Engineer: The target is a DUF771 domain-containing protein from Lactobacillus: MQEDMSDTLINLPSLTNLIKSIVKESVSADKQDLTGKTWNIDEFRKYCCRGKGDNWVRTFIFDEFPEVDYKNDGFVVNPRKTPAGKTTIIFAKEACEWMQKHQHEIDWNAKITS

The starting antibody Fv, numbered sequentially along each chain, is: VH: QVQLQESGPGLVKPSETLSLTCTVSGFSVSSNEDHWVRQAPGKGLEWLGVIEIRGIITYNTPFTSRLTISVDTSKNQFSLKLSSVTAADTAVYYCARREKSGLTHWGQGTLVTVSS VL: EIVLTQSPDFQSVTPKEKVTITCRASQSIDERLHWYQQKPDQSPKLLIKHVSILESGIPSRFSGSGSGTDFTLTINSLEAEDAATYYCQQVNTDPWTFGQGTKLEIK

The two are predicted to dock like this:
Amino acid sequence: MQEDMSDTLINLPSLTNLIKSIVKESVSADKQDLTGKTWNIDEFRKYCCRGKGDNWVRTFIFDEFPEVDYKNDGFVVNPRKTPAGKTTIIFAKEACEWMQKHQHEIDWNAKITS
Amino acid sequence: QVQLQESGPGLVKPSETLSLTCTVSGFSVSSNEDHWVRQAPGKGLEWLGVIEIRGIITYNTPFTSRLTISVDTSKNQFSLKLSSVTAADTAVYYCARREKSGLTHWGQGTLVTVSS
Amino acid sequence: EIVLTQSPDFQSVTPKEKVTITCRASQSIDERLHWYQQKPDQSPKLLIKHVSILESGIPSRFSGSGSGTDFTLTINSLEAEDAATYYCQQVNTDPWTFGQGTKLEIK
């Protein structure tokens, strides 16, 4: 009886610890460590901008918020396209932190006129 | 409320240096891009240059040898010096601040006349 | 340097009429064009950014359109207070440049 009940119920403290470990790993996996990671424009627009187009992101986020430009102590190197084809580099952690604070200020319904 | 005010001499002799100061109130001079724009009498607007928050300065190409833009954070001011002036440099000089995509705040402008 | 050519240079207009001002760029500037209004003896005022986005406090009678090289500012029902000089500005390529201006006067 006691051994069977012990086997049936499984050690409750061990089960609790297992559940806590699974929850902790799930939370950690959802919380990506972006320290030191860089993104290109395609990664940024897909991850943070619901896939808004390249020109849209450059116009309504980068041009509209000069503070994101690396020249203004921001996290976007080369926010404009140039004929020379300079690479846009985005500091992923700072970009996510900025988006969390400021995404409500972005006009998500803005349209490129043409 | 951000305000910008240009100050400096209204008359400068040819070949001398035009020197203007823009005093910023309401925000730090170093919190945004600060621009200089001028307008000759009866003419259009001409962009002169910018000082960015990180201290990077870009000049309009014709002015690269004569124009100096600088900032004084202790006085909350930024300044323009234009050397070797001629009558062609007679203009209203504006300081302006970029808050978003465009130049959202402008000073009242100050007329500088280059004359003997 | 990108040259912006506005048309017309000057227009005498009647209140309540529709007014159209054009700006043509010497090369493509995408949608990186702004419009400024300058009333007599005043500093320029940002009117429209990114071709068509009105600045806060700008009346809805103002609108903008275009892309690439050809851009238009429209005032749908002119008010007397709209008498001013209007400038387009490109911010696509350094140095930033302005159009030569279009002066509107009331008849």

Analyst: Every structure and every effect on binding here is a computed prediction, not a measurement.

Engineer: What comes of the first trial, with heavy-chain swaps H:I53V and H:R54K in CDR-H2 and H:K100R in CDR-H3?

Analyst: It ranks level with the start, which is retained. Valine keeps isoleucine's contacts with target N72. H:K54 still lies against target Y70 and K71 but lacks arginine's salt bridge to D73, while H:R100 adds salt bridges to target E67 and E105. Gains and losses may cancel.

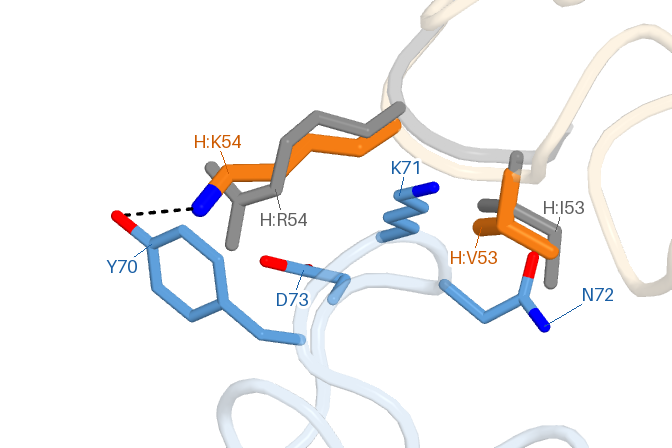
H:R54K and H:I53V, with old side chains in gray, new ones in orange and target Y70, K71, N72 and D73 in blue. Each close-up shows one of several predicted models, with close polar atoms joined by dashes; a bond that most other predictions lack is treated as absent in the text.

Engineer: How about L:S52I, in the light chain's CDR-L2?

Analyst: The ranking hardly moves, so serine stays. It only grazes target T113, whereas isoleucine rests against K111 and T113. That added contact appears to be worth little.

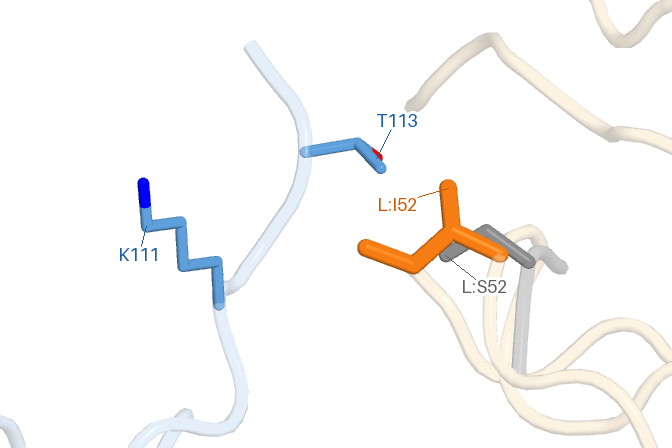
L:S52I beside target K111 and T113.

Engineer: And H:I53V alone?

Analyst: It outperforms the start in silico and becomes the best design so far. Valine preserves the contacts with target N72, adds a backbone-to-backbone hydrogen bond with K71 and touches D73, although L:D94 loses its salt bridge to target R80. Being a carbon smaller, valine may let CDR-H2 settle closer to this target loop.

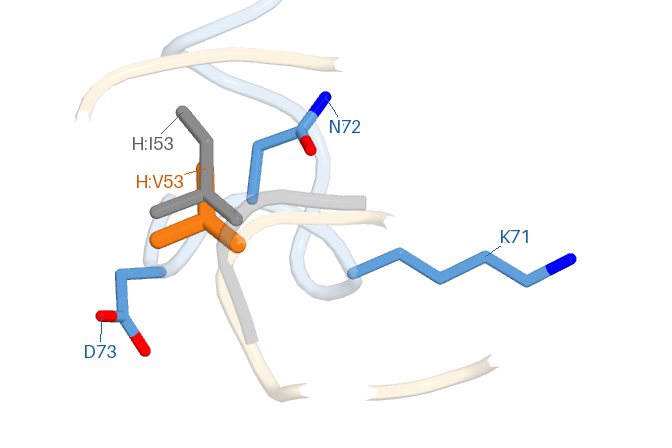
H:I53V with target K71, N72 and D73.

Engineer: What happens with H:N32M in CDR-H1, together with H:V53Y and H:R54F?

Analyst: The design ranks far lower and is dropped. The complex cannot be modelled reliably, so its contacts are unknown. The aromatic rings might crowd the target's Y70 to D73 loop, and phenylalanine cannot replace arginine's salt bridge, but no single swap can be blamed.

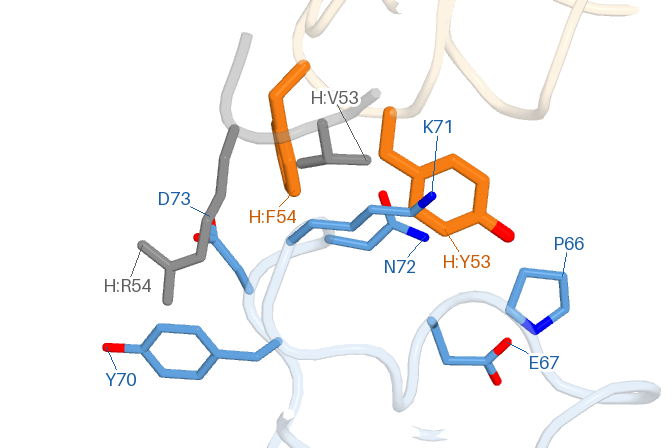
H:V53Y and H:R54F, shown with target P66, E67 and Y70 to D73.

Engineer: How does L:H50Y in CDR-L2 fare?

Analyst: It is predicted to impair binding, so histidine remains. Both rings lie against target T59, F60 and E64 and hydrogen-bond to E64. Tyrosine also reaches D63 and bonds to the T59 backbone, but H:S101 loses its bond to the target's D63 backbone. The larger ring may disturb its neighbor's fit on this helix.

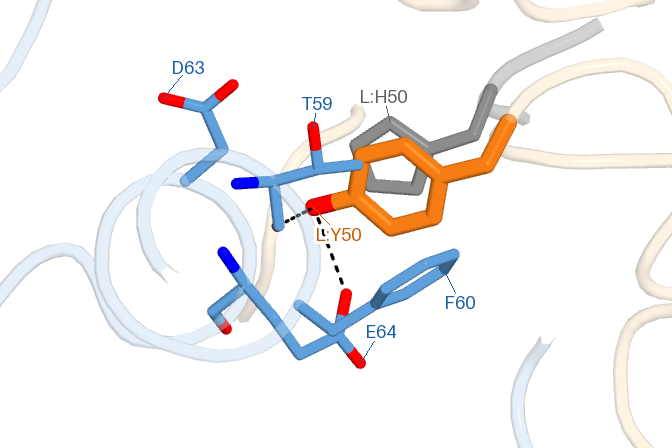
L:H50Y with target T59, F60, D63 and E64.

Engineer: What about H:R98M in CDR-H3?

Analyst: That underperforms in silico and is set aside. Methionine keeps the contact with target P66 but cannot donate arginine's hydrogen bond to the D63 backbone. H:V53, H:I56 and L:H50 also lose some packing, which suggests that arginine helps seat the wider interface.

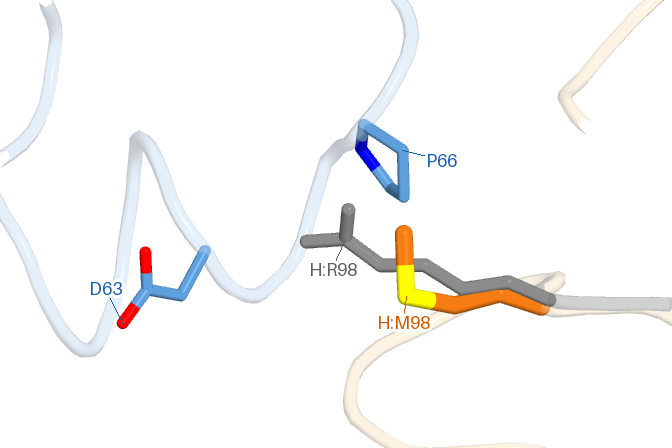
H:R98M near target D63 and P66.

Engineer: In the same loop, what does H:S101R do?

Analyst: It ranks far lower and is discarded. Serine hydrogen-bonds to target E64 and the D63 backbone, while the arginine variant has no dependable bound arrangement. A long side chain probably lacks room so near the helix, even though its charge complements those acids.

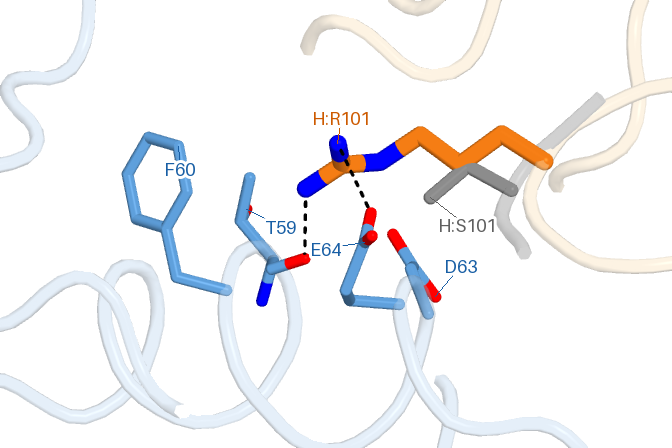
H:S101R, shown with target T59, F60, D63 and E64.

Engineer: And H:S101K paired with L:H50Y?

Analyst: The pair is predicted to impair binding severely, and neither swap is kept. Serine and histidine both hydrogen-bond to target E64, but the placement of their replacements is too uncertain to read. Since L:H50Y alone costs less, lysine plausibly adds a size problem like arginine's.

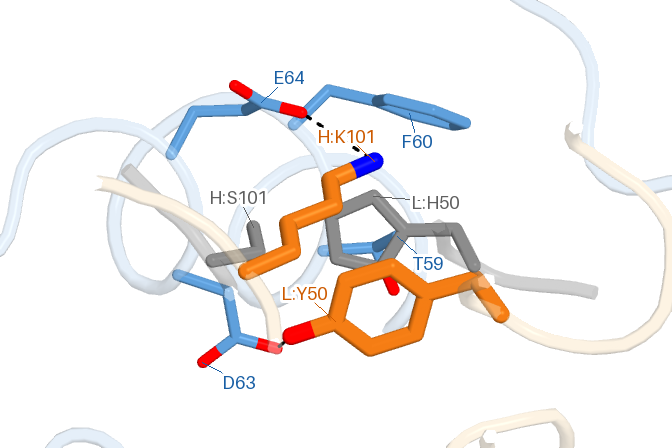
L:H50Y and H:S101K, shown with target T59, F60, D63 and E64.

Engineer: What is the result of H:E52Y in CDR-H2 with L:N92Q in CDR-L3?

Analyst: This trial ranks far higher, giving a new best design so far. Tyrosine lies against target K71, as glutamate does before the swap. L:N92 only brushes target R80, and glutamine is similarly marginal at R80 and K81. An aromatic face may suit the hydrocarbon stretch of K71, but the contacts do not explain so large a gain, and neither swap can take sole credit.

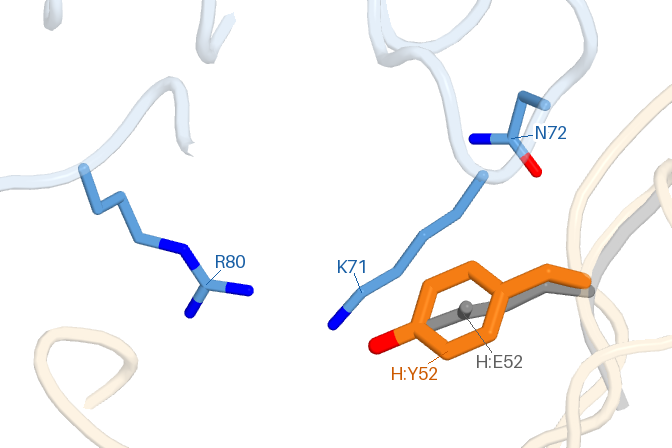
H:E52Y with target K71, N72 and R80.

Engineer: Building on that, how do H:R54K and the CDR-L3 swap L:V91T perform?

Analyst: They leave the ranking essentially unchanged and are not adopted. Lysine stays against target Y70, K71 and D73 without the D73 salt bridge, so that bridge may be dispensable. L:V91 bonds to target R80 through its backbone, which threonine does too.

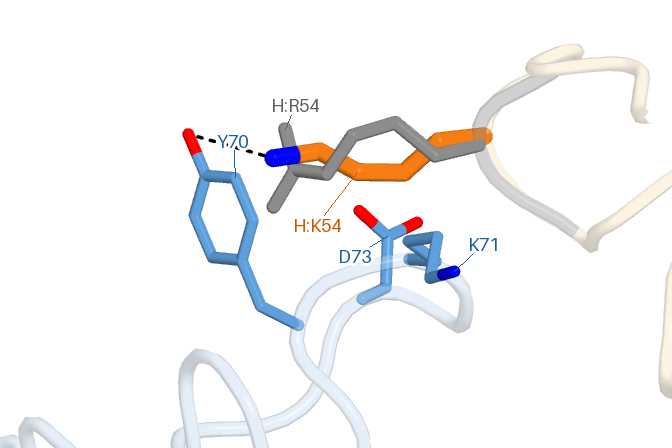
H:R54K beside target Y70, K71 and D73.

Engineer: What about H:S101A with L:E31L in CDR-L1?

Analyst: It is roughly a tie, so the best design so far stands. Alanine gives up serine's hydrogen bonds to target D63 and E64. Leucine loses glutamate's bond to target N55 but still meets I112. Those polar contacts may matter little, or new bonds from H:V53 and L:Q92 to the target backbone may compensate.

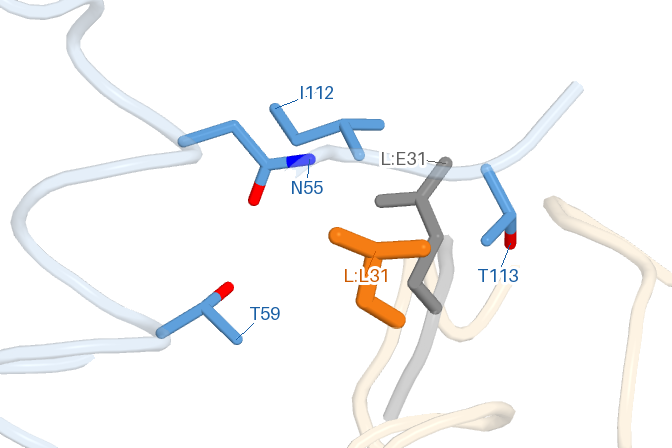
L:E31L with target N55, T59, I112 and T113.

Engineer: Where does H:Y52R land?

Analyst: It ranks lower, and tyrosine is retained. Arginine still touches target K71 and also reaches N72, but it puts a positive charge close to that lysine. Repulsion is a likely cost, one that neither tyrosine nor glutamate incurs with K71.

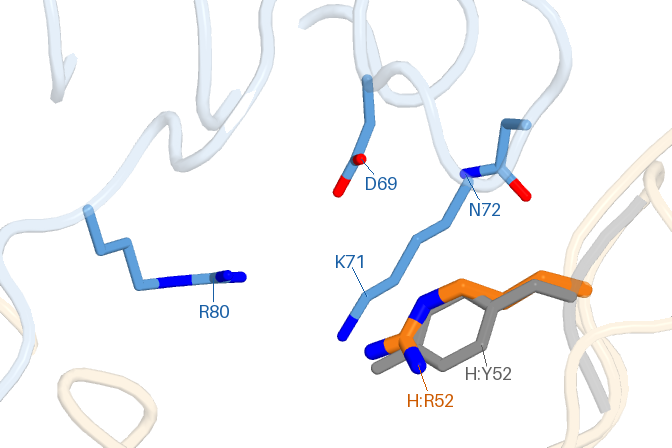
H:Y52R among target D69, K71, N72 and R80.

Engineer: Suppose H:K100R is combined with H:S101A and L:E31L?

Analyst: Predicted binding is about the same, and nothing is carried forward. Lysine contacts target E64, and arginine extends to F65 and forms a salt bridge with E105. Alanine and leucine again shed their predecessors' hydrogen bonds, and arginine's longer reach brings no evident benefit on top of them.

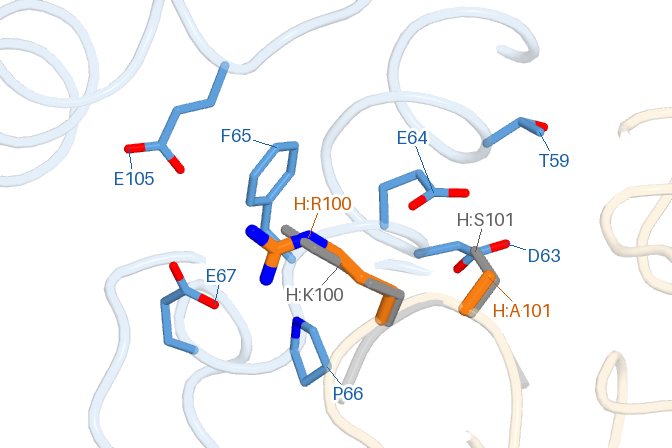
H:K100R and H:S101A with target T59, D63 to E67 and E105.

Engineer: And H:K100R by itself?

Analyst: It too ranks level, so lysine stays. Arginine adds the contact with target F65, the E105 salt bridge and a hydrogen bond to the E64 backbone. Such pairings may only just repay the cost of drawing charged groups away from water.

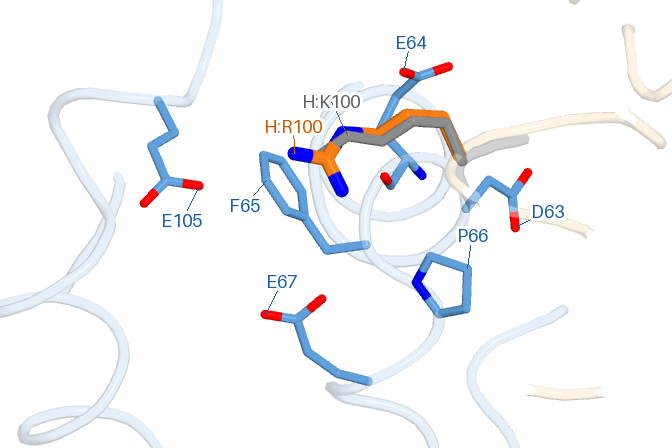
H:K100R beside target D63 to E67 and E105.

Engineer: What does the framework swap L:K49Y do?

Analyst: It underperforms in silico and is not kept. Lysine's salt bridge with target E64 becomes a hydrogen bond from tyrosine, and L:H50 loses its own bond to E64. A positive charge seems to suit this spot better than a neutral ring.

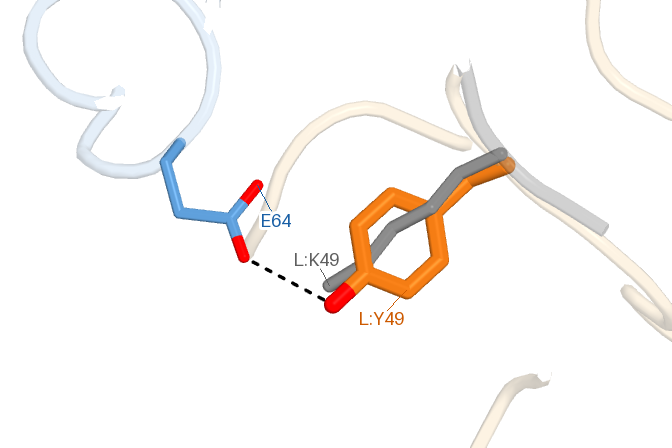
L:K49Y next to target E64.

Engineer: How do H:S101A, L:E31L and the adjacent CDR-L1 swap L:R32I fare together?

Analyst: They are predicted to improve binding, and all three enter the best design so far. L:R32 hydrogen-bonds to target N55 and forms a salt bridge with D63, whereas isoleucine simply rests against D63, as does H:A101. L:L31 meets target T59 as well as I112, and H:R98 now forms a salt bridge with D63. The other two swaps are neutral as a pair, so L:R32I makes the difference in this setting, perhaps by allowing a closer fit while H:R98 takes over the charge pairing.

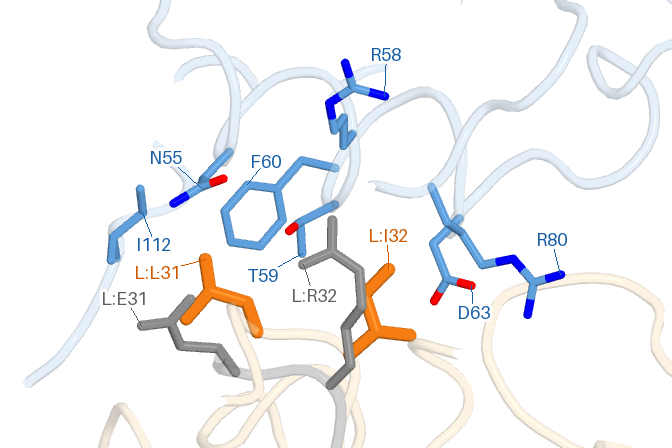
L:R32I and L:E31L with target residues including N55, T59, D63 and I112.

Engineer: From there, what about H:K100R with H:A101Y?

Analyst: That ranks far lower and is rejected. Arginine gains salt bridges to target E67 and E105 but leaves E64. Where alanine nestles against target D63, tyrosine makes a backbone-to-backbone bond with it and leans on E64, while L:L31, L:H50 and L:T93 lose packing. With H:K100R neutral earlier, tyrosine's bulk is the likelier cause, though it is not tested alone.

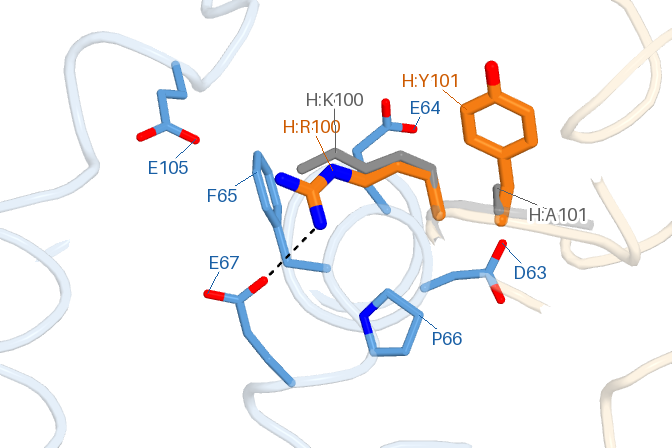
H:K100R and H:A101Y with target D63 to E67 and E105.

Engineer: And the combination of H:V53I, H:K100R and L:I32E?

Analyst: It underperforms the best design so far in silico and is dropped. H:I53 loses valine's backbone bond to target K71 and its contact with D73, while H:R100 again pairs with target E105. L:E32 replaces a nonpolar contact with a negative charge near target D63. Both repulsion and a poorer CDR-H2 fit could contribute.

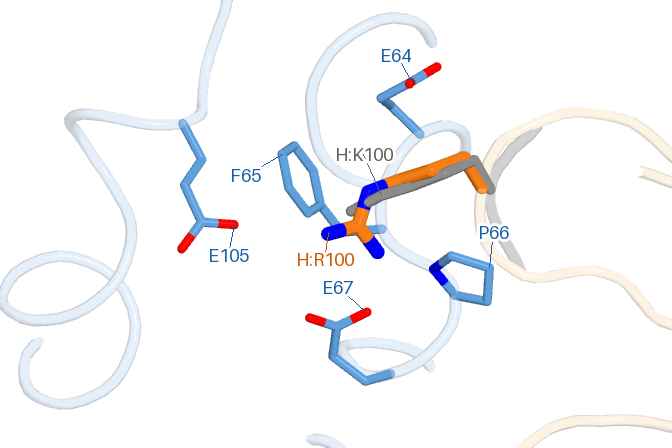
H:K100R with target E64 to E67 and E105.

Engineer: Which design is best overall?

Analyst: The one carrying H:E52Y, H:I53V, H:S101A, L:E31L, L:R32I and L:N92Q. It ranks far higher than the start, and its interface is predicted with confidence.

Its sequence is: VH: QVQLQESGPGLVKPSETLSLTCTVSGFSVSSNEDHWVRQAPGKGLEWLGVIYVRGIITYNTPFTSRLTISVDTSKNQFSLKLSSVTAADTAVYYCARREKAGLTHWGQGTLVTVSS VL: EIVLTQSPDFQSVTPKEKVTITCRASQSIDLILHWYQQKPDQSPKLLIKHVSILESGIPSRFSGSGSGTDFTLTINSLEAEDAATYYCQQVQTDPWTFGQGTKLEIK

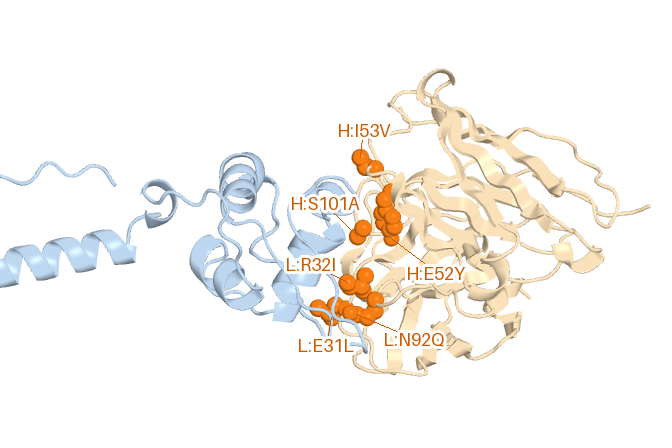
The whole final complex, with the target in pale blue, the binder in pale orange and side chains that differ from the start as orange spheres.

Engineer: What does this target want from a binder?

Analyst: At the target's Y70 to D73 loop, the predictions favor a close-fitting CDR-H2: H:Y52 against K71, compact H:V53 bonding through its backbone, and arginine or lysine at H:54.

Around target D63 and E64, they favor positive charge in particular places, with H:R98 pairing with D63 and L:K49 with E64. Beside these, they prefer histidine to tyrosine at L:50, a small residue such as alanine or serine at H:101, and nonpolar L:I32 in the company of L:L31 and H:A101. CDR-L3 completes the modelled interface at target R80, K81 and P83, with L:Q92 bonding to the K81 backbone, though its separate contribution is unknown.

The predictions argue against bulk at H:101, removing the charge at H:98 or L:49, and arginine at H:52. On the less direct evidence of combined swaps, they also disfavor an acid at L:32 and aromatics at H:53 and H:54 together. Extra contacts from H:R100 or L:I52 bring no clear gain in predicted binding.